Reading the interface of a minibinder against 8-oxo-dGTP diphosphatase

A tryptophan set in a loop is the landmark of this site on the target, 8-oxo-dGTP diphosphatase from Deinococcus. The site also includes hydrophobic strand residues, several prolines and some positively charged side chains. All structures and binding effects described here are predicted by computation, not measured.

Target sequence: MRIVVAGILEREGPGGVRQVLVGARSSPAWAAGLWEFPGGKVEDGETPGEALAREWREELGAEVEAGGEVYRRELDTPVGPFLLVALRVRLLAEEPRPLEHRALAWVAPADLTRLKLLPSNVPIASVLNEEP

Starting design, a helical minibinder of 69 residues: DDEEDEEEIEDMRVMLDFMDFLSKKQRKKLLRKILKTLREKFSKEKTDDFKDRFYKFYGYDLEDVLKDQ

Co-folded model of the target and the binder:
């Protein structure tokens, strides 16, 4: 089972509007320019939370702590099953910077549909938009 | 059934998001199976639409997987 994690970092924007962090991918060439909730593959010996902390440090230069689960999807594929897990994260130190992404954006959940999200991330945006 | 077709097509698009985590050989296997499924189960119109969207987003002609034996 391959497990992939995505992190949901929230902040309060202007007027008290909730915003979440997304990044536009720079690689690989076939996915460049699509937006995602930053994350990556869980490696052997890691928990999903540990993988998120590692990926966010590497990709964003940010220190985060993983929290509650927002979404999960198991997908059977011709090359084996995948599990996508989206977890909330809390920022501990260092504001996120686009160390590997083309751009970062803080976006209200209602506005996520204006971005070309990775198809796997679209349901995550839907869940976030349905939250009170 | 158009609703079931659209779900199956969307699942195939989701599978593509995981290609970054696959070997070159596994990527080819995945893409070949997707193309085979499109050709066998779906109309030419839906197959062409998938291939056009794939090319627009990924810059790769899905048909080329058939040329790589």
């Amino acid at each position: 089972m391959r497990i992939v994690v995505a992190g949901i970092l929230e902040r309060e924007g202007p007027g008290g509007v909730r915003q979440v962090l997304v990044g536009a991918r720079s690689s690989p060439a076939w996915a460049a320019g699509l937006w995602e909730f930053p994350g990556g593959k869980v490696e052997d010996g890691e928990t999903p939370g540990e993988a998120l902390a590692r990926e966010w440090r590497e990709e964003l230069g940010a220190e985060v702590e993983a929290g509650g689960e927002v979404y999960r999807r198991e997908l059977d594929t011709p090359v084996g099953p995948f599990l996508l897990v989206a977890l909330r994260v809390r920022l501990l130190a260092e504001e996120p910077r686009p160390l590997e992404h083309r751009a970062l954006a803080w976006v209200a959940p209602a506005d996520l549909t204006r971005l070309k999200l990775l198809p796997s991330n679209v349901p995550i945006a839907s869940v976030l938009n349905e939250e009170p | 059934d158009d609703e079931e077709d659209e779900e199956e097509i969307e699942d195939m698009r989701v599978m593509l998001d995981f290609m970054d985590f696959l070997s070159k050989k596994q990527r080819k296997k995945l893409l070949r199976k997707i193309l085979k499924t499109l050709r066998e189960k779906f109309s030419k119109e839906k197959t062409d639409d998938f291939k056009d969207r794939f090319y627009k987003f990924y810059g790769y002609d899905l048909e080329d997987v058939l040329k790589d034996q």

Each variant is made from, and compared with, the current lead, meaning the best design so far. Mutations carry forward only when a variant takes over that role.

Problem: Is predicted binding to the target enhanced by the R13V variant?

Solution: No, it is diminished. Valine in the binder's first helix still touches target Pro119, as Arg13 does, while binder Tyr58 loses contact with target Ala31. These small changes do not clearly explain the decline.

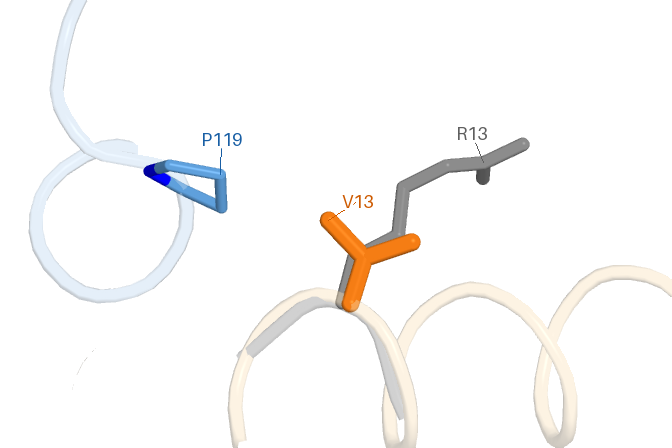
R13V beside target Pro119, with the old side chain gray, the new one orange and the target's residues blue. In every panel, a dashed line is a polar contact in that particular model; only those that persist from model to model count as bonds in the text.

Problem: Evaluate R13H+K33Q: better predicted binder, worse, or equivalent?

Solution: A worse predicted binder. Histidine keeps the contact with target Pro119, and glutamine in the second helix keeps target Pro78. Elsewhere, binder Met15, Phe21 and Tyr58 lose target Pro78, Gly40 and Ala31, respectively. The fit may be looser, but neither mutation can be singled out.

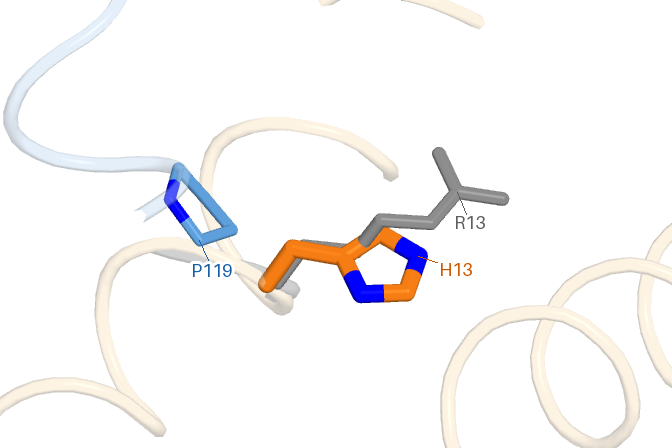
R13H with target Pro119.

Problem: What consequence does M15L+L16W have for predicted binding?

Solution: Binding is predicted to become far weaker. In the current lead, binder Met15 rests against target Leu75, Thr77 and Pro78, and binder Leu16 grazes target Trp30. The variant cannot be placed reliably. Branched leucine may fit less well than flexible methionine, or the added tryptophan may crowd the interface.

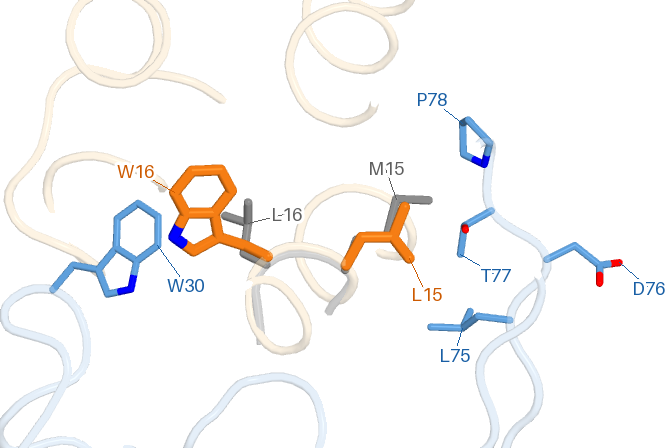
M15L+L16W with target Trp30, Leu75, Thr77 and Pro78.

Problem: Is binding expected to be enhanced by F18I+Q26F?

Solution: No, it is expected to diminish. Binder Phe18 covers target Val4, Leu75 and Phe82, a hydrophobic patch on the strands. Isoleucine keeps only Phe82 of these and picks up target Thr77, which suggests it is too small to span the patch. The binder's new Phe26 settles against target Val79, and its separate effect is unknown.

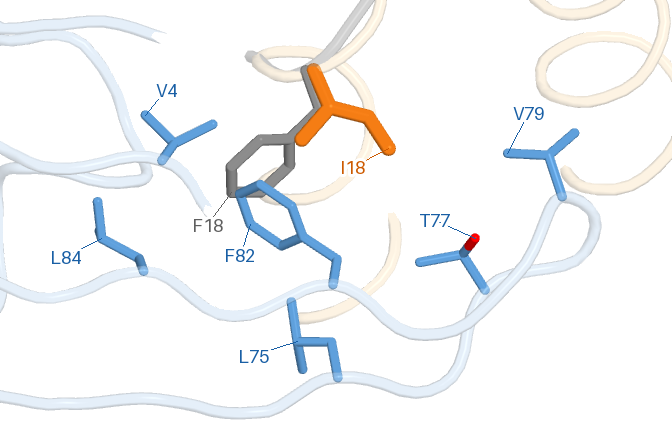
F18I with target Val4, Leu75, Thr77 and Phe82.

Problem: Is L16A+M19A modelled as a better binder, a worse one, or equivalent?

Solution: It is modelled as worse. Binder position 16 still only brushes target Trp30, and Ala19 still meets that ring, though alanine offers much less nonpolar surface than methionine. That may contribute, as may losses elsewhere, including the contact between binder Phe21 and target Lys41.

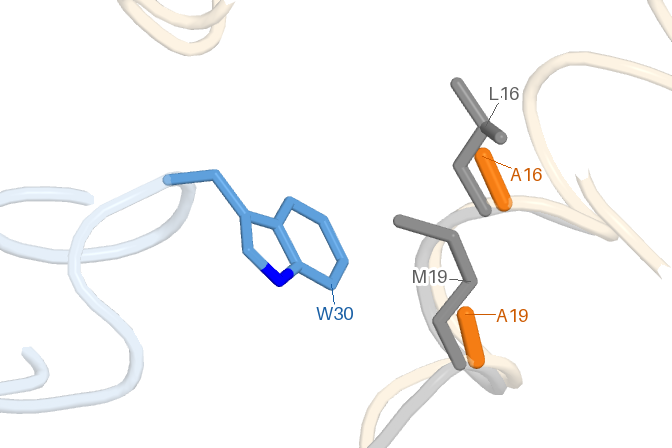
L16A+M19A with target Trp30.

Problem: What does Y58W do to computed binding?

Solution: Computed binding becomes weaker. Tyr58, in the binder's third helix, lies against target Trp30 and Ala31, whereas tryptophan reaches only Trp30. The larger ring plausibly fits this loop less closely.

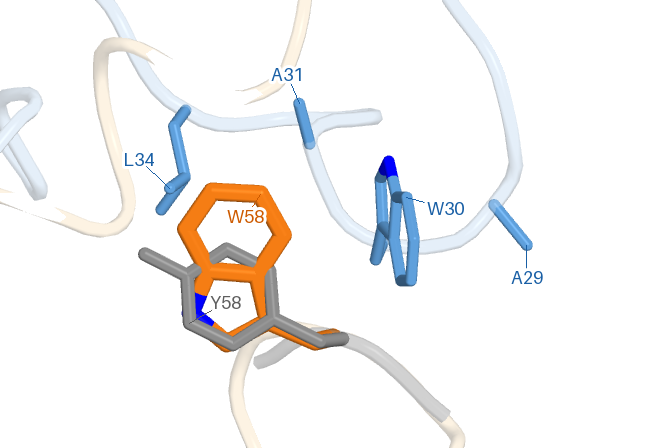
Y58W with target Ala29, Trp30, Ala31 and Leu34.

Problem: Does D20L+Y58F enhance predicted binding?

Solution: No, predicted binding is greatly diminished. The mutations remove binder Asp20's salt bridge to target Arg25 and the hydroxyl of binder Tyr58, which sits by target Trp30 and Ala31. No dependable bound arrangement emerges, so the contacts cannot show which change matters.

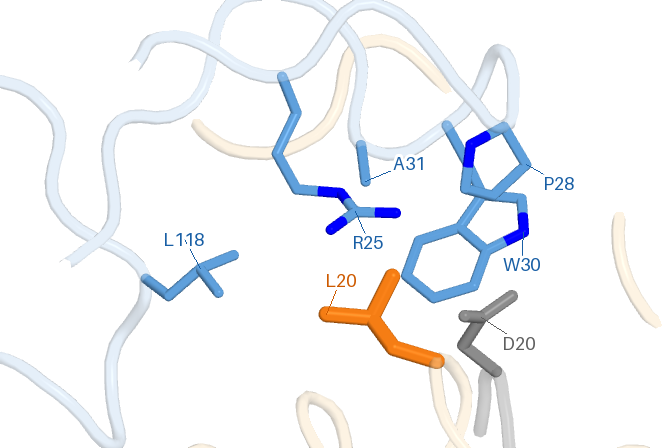
D20L with target Arg25, Pro28, Trp30 and Leu118.

Problem: Evaluate D20R+L30F: better, worse, or equivalent in predicted binding?

Solution: A better predicted binder, and it becomes the current lead. Binder Leu30 reaches only target Pro78, while phenylalanine spreads across target Thr77, Pro78 and Val79, and binder Ile34 joins it at the proline. Binder Phe57 also gains a backbone hydrogen bond to target Lys116.

Binder Arg20 keeps target Pro28 but replaces the salt bridge with a like charge near target Arg25. Broader packing on the loop may outweigh that repulsion, although the mutations are not tested separately. The original salt bridge appears dispensable here.

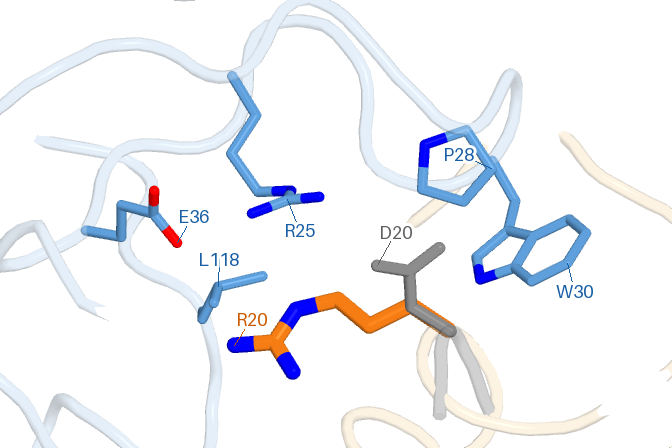
D20R with target Arg25, Pro28, Trp30 and Glu36.

Problem: What consequence does R27M+Y58R have for modelled binding?

Solution: Modelled binding becomes stronger, making this the current lead. In the preceding design, binder Tyr58 touches target Trp30, Leu34 and Pro119. Arginine gives up the proline but adds a hydrogen bond to the backbone of target Trp30. A long side chain with a donor at its tip may suit a loop offering both nonpolar surface and backbone oxygen. Binder Met27 has less contact with that tryptophan than Arg27 does, and the credit cannot be divided between the mutations.

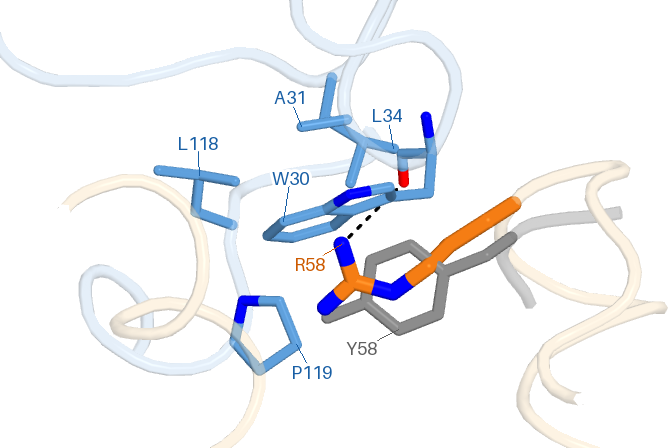
Y58R with target Trp30, Leu34 and Pro119.

Problem: Is computed binding enhanced by M15Q+F18W?

Solution: No, computed binding is sharply diminished. In the current lead, binder Met15 meets target Thr77, and binder Phe18 nestles among target Val4, Leu75, Phe82 and Ser120. The variant's position on the target is uncertain. A polar amide and a bulkier ring could each disturb this largely hydrophobic region.

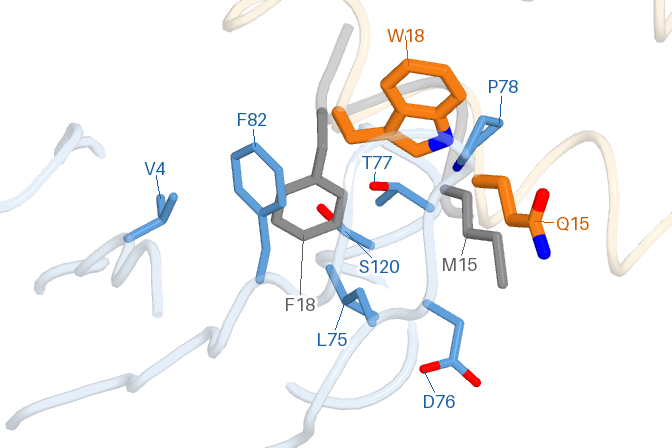
M15Q+F18W with target Val4, Leu75, Thr77, Phe82 and Ser120.

Problem: Evaluate M19L+F21Y: is the predicted binder better, worse, or equivalent?

Solution: Far worse, by prediction. Both positions keep their target partners, Trp30 for binder residue 19 and Val4, Lys41 and Phe82 for binder residue 21. The losses appear in the third helix: binder Phe54 leaves target Trp30, and binder Arg58 loses its hydrogen bond and its contact with target Leu34. Conservative mutations can apparently unsettle another helix.

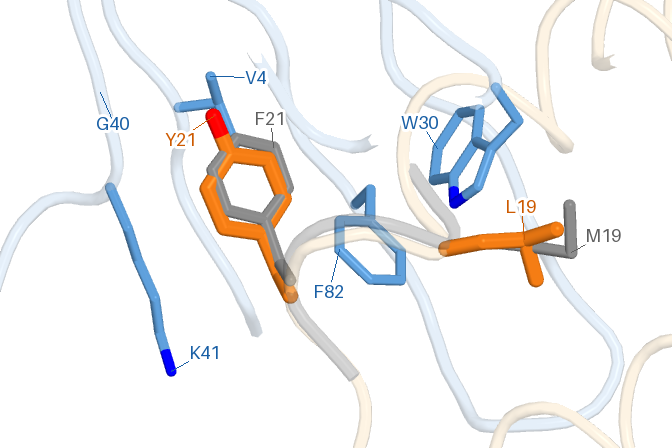
M19L+F21Y with target Val4, Trp30, Lys41 and Phe82.

Problem: How is I34T+Y60E expected to affect binding?

Solution: Binding is expected to become much weaker. In the current lead, binder Ile34 contacts target Pro78, and Tyr60, in a binder loop, lies against target Ala29 and Trp30. More polar side chains probably suit these nonpolar partners poorly, but the variant yields no trustworthy complex to inspect.

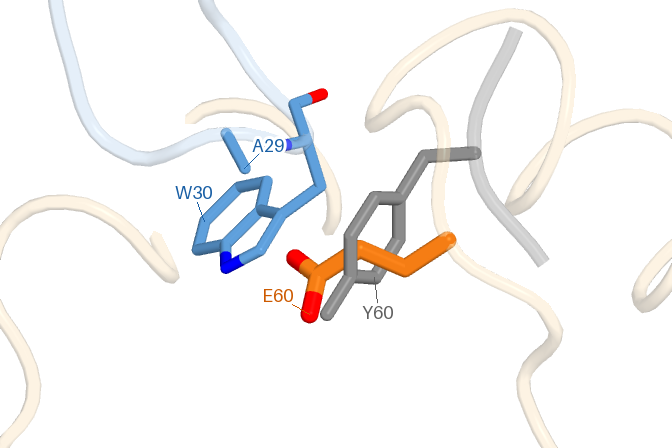
Y60E with target Ala29 and Trp30, the variant overlaid on the earlier design's pose.

Problem: Is predicted binding enhanced by the M19L+F21L variant?

Solution: No, it is predicted to fall steeply. The binder shifts on the target. Its Leu21 touches target Pro123, away from the target Val4, Lys41 and Phe82 that phenylalanine covers, and its Leu19 has no consistent partner in place of target Trp30. Binder Asp17 also loses its hydrogen bond to the backbone of target Ser120. The ring may help seat the helix, although M19L is present in both this variant and the tyrosine one and could underlie both declines.

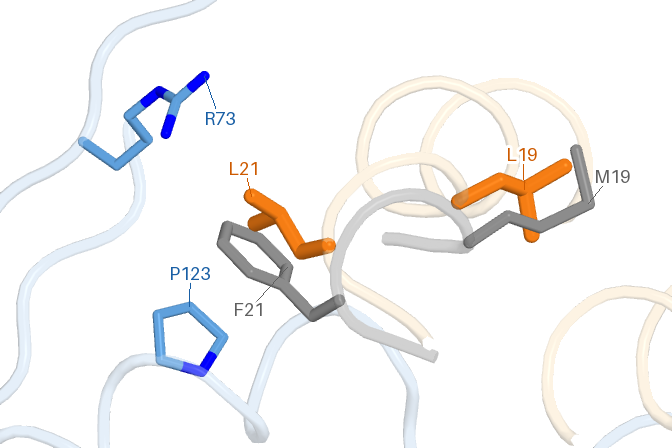
M19L+F21L with target Arg73 and Pro123, the old binder overlaid on the new pose.

Problem: Evaluate F21D+K33F: better computed binder, worse, or equivalent?

Solution: A far worse computed binder. Aspartate puts a short, charged group where binder Phe21 covers target Val4, Lys41 and Phe82, and phenylalanine replaces binder Lys33 beside target Pro78. Burying a carboxylate is probably costly even near a lysine, but the variant has no reliable placement to support that inference.

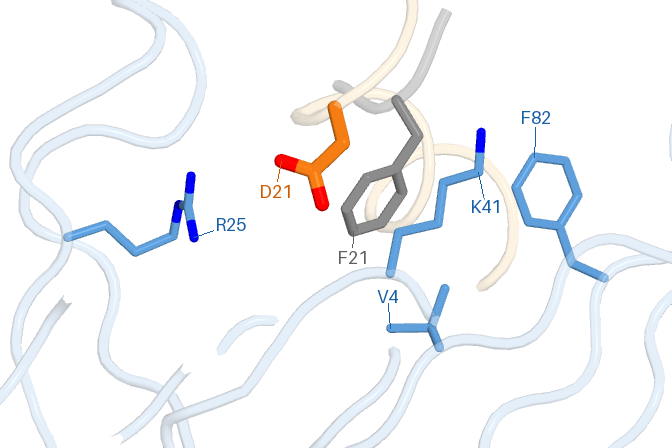
F21D with target Val4, Arg25, Lys41 and Phe82, the variant overlaid on the earlier design's pose.

Problem: What consequence does V14L+F30L have for predicted binding?

Solution: Predicted binding becomes far weaker. Binder Leu14 keeps target Pro119 and Ser120 but loses valine's contact with target Leu75, despite being larger. Binder Leu30 retains only target Pro78, giving up Thr77 and Val79. Binder Met19 also leaves target Trp30. Either mutation may be responsible, and new contacts from other binder residues to target Val79 do not compensate.

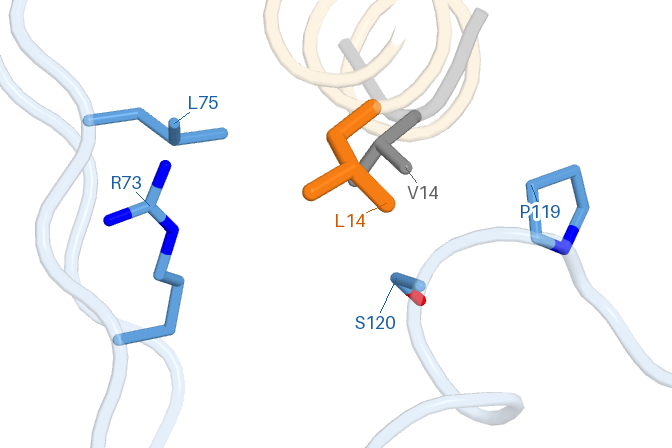
V14L with target Arg73, Leu75, Pro119 and Ser120.

Problem: Is modelled binding enhanced by Q26E?

Solution: Yes, modelled binding is enhanced, and this variant becomes the current lead. Gln26, in the binder's second helix, only skims target Arg2 and Val79. Glutamate has nearly the same shape but carries a negative charge, and it forms a salt bridge with that arginine. The gain belongs to this single mutation, most likely through the new charge pair.

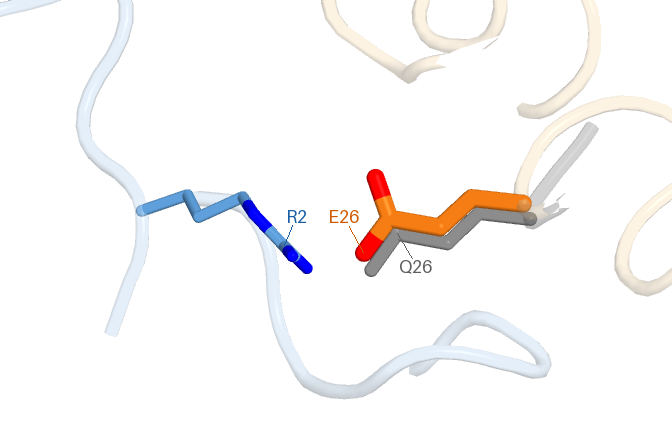
Q26E with target Arg2.

Problem: Is D11M+M15F expected to be a better binder, a worse one, or equivalent?

Solution: It is expected to be far worse. Binder Met11 keeps target Leu75 but cannot make aspartate's salt bridge with target Arg73. Binder Phe15 adds target Asp76 and Pro78 to methionine's partners, Leu75 and Thr77. The lost charge pair or an awkwardly fitting ring may be the cause, so wider contact alone does not ensure improvement.

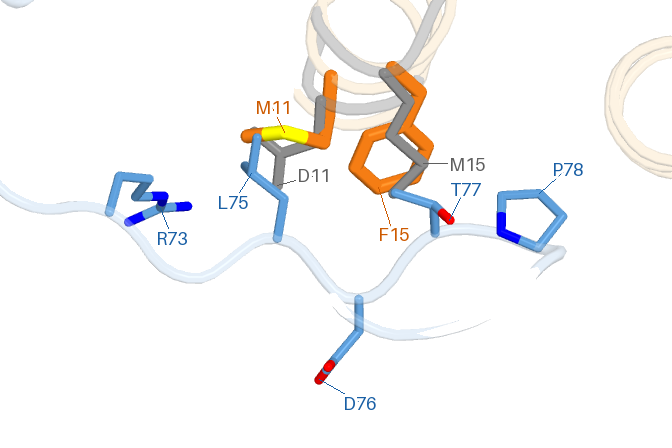
D11M+M15F with target Arg73, Leu75, Asp76, Thr77 and Pro78.

Problem: What effect does R20L have on computed binding?

Solution: Essentially none; computed binding is about the same, and the current lead stays. Leucine removes the like charge near target Arg25, rests against that residue and target Leu118, and keeps target Pro28 and Trp30. The contacts do not explain why this brings no gain.

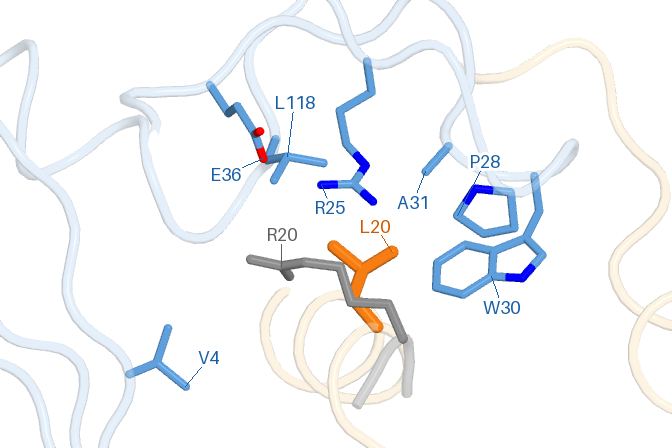
R20L with target Arg25, Pro28, Trp30 and Leu118.

Problem: Is predicted binding enhanced by R20I?

Solution: No, predicted binding is essentially unaltered, and the mutation is not kept. Like leucine, isoleucine lies against target Arg25, Pro28, Trp30 and Leu118. Binder position 20 seems tolerant, perhaps because arginine's hydrocarbon stretch already supplies similar packing.

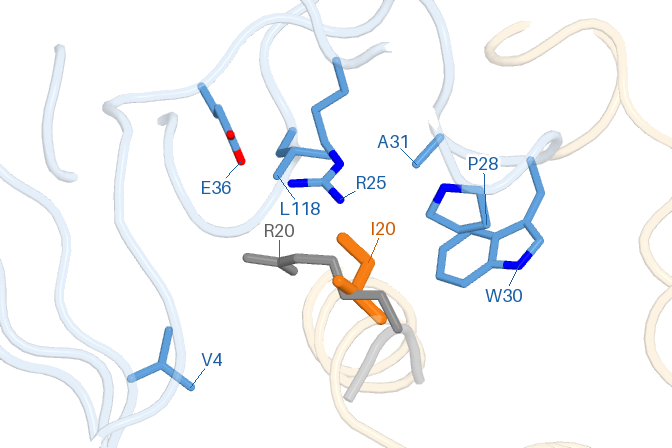
R20I with target Arg25, Pro28, Trp30 and Leu118.

The best design overall carries D20R+Q26E+R27M+L30F+Y58R. It is predicted to bind far better than the starting design, and its interface is modelled with confidence.

Final sequence: DDEEDEEEIEDMRVMLDFMRFLSKKEMKKFLRKILKTLREKFSKEKTDDFKDRFYKFRGYDLEDVLKDQ

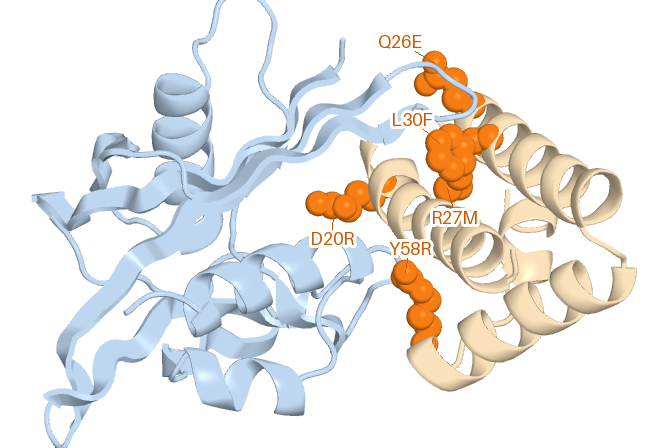
The whole final complex, with the target pale blue, the binder pale orange and the side chains that differ from the start as orange spheres.

The predictions favor a binder whose first helix presents Val14, Met15, Phe18 and Phe21 to the target surface around Val4, Leu75 and Phe82, with binder Met19 against target Trp30. Acidic side chains complement this core: binder Asp11 pairs with target Arg73, and binder Glu26 with target Arg2, the only gain traced to a single mutation. Binder Asp17, never varied, hydrogen bonds to target Ser120.

At the target's Pro78 loop, the predictions favor an aromatic ring at binder position 30 alongside a hydrophobic residue at 34. Around target Trp30, they favor binder Phe54 and Tyr60, with an arginine at 58 that can reach the target backbone. Binder position 20 accepts arginine, leucine or isoleucine about equally.

The predictions argue against valine at binder position 13 and tryptophan at 58. They also discourage reshaping the first helix's hydrophobic side chains, putting polar groups at binder positions 15, 21 or 34 or an acid at 60, and removing the acid at 11, though these cautions rest on paired mutations whose individual effects remain unresolved.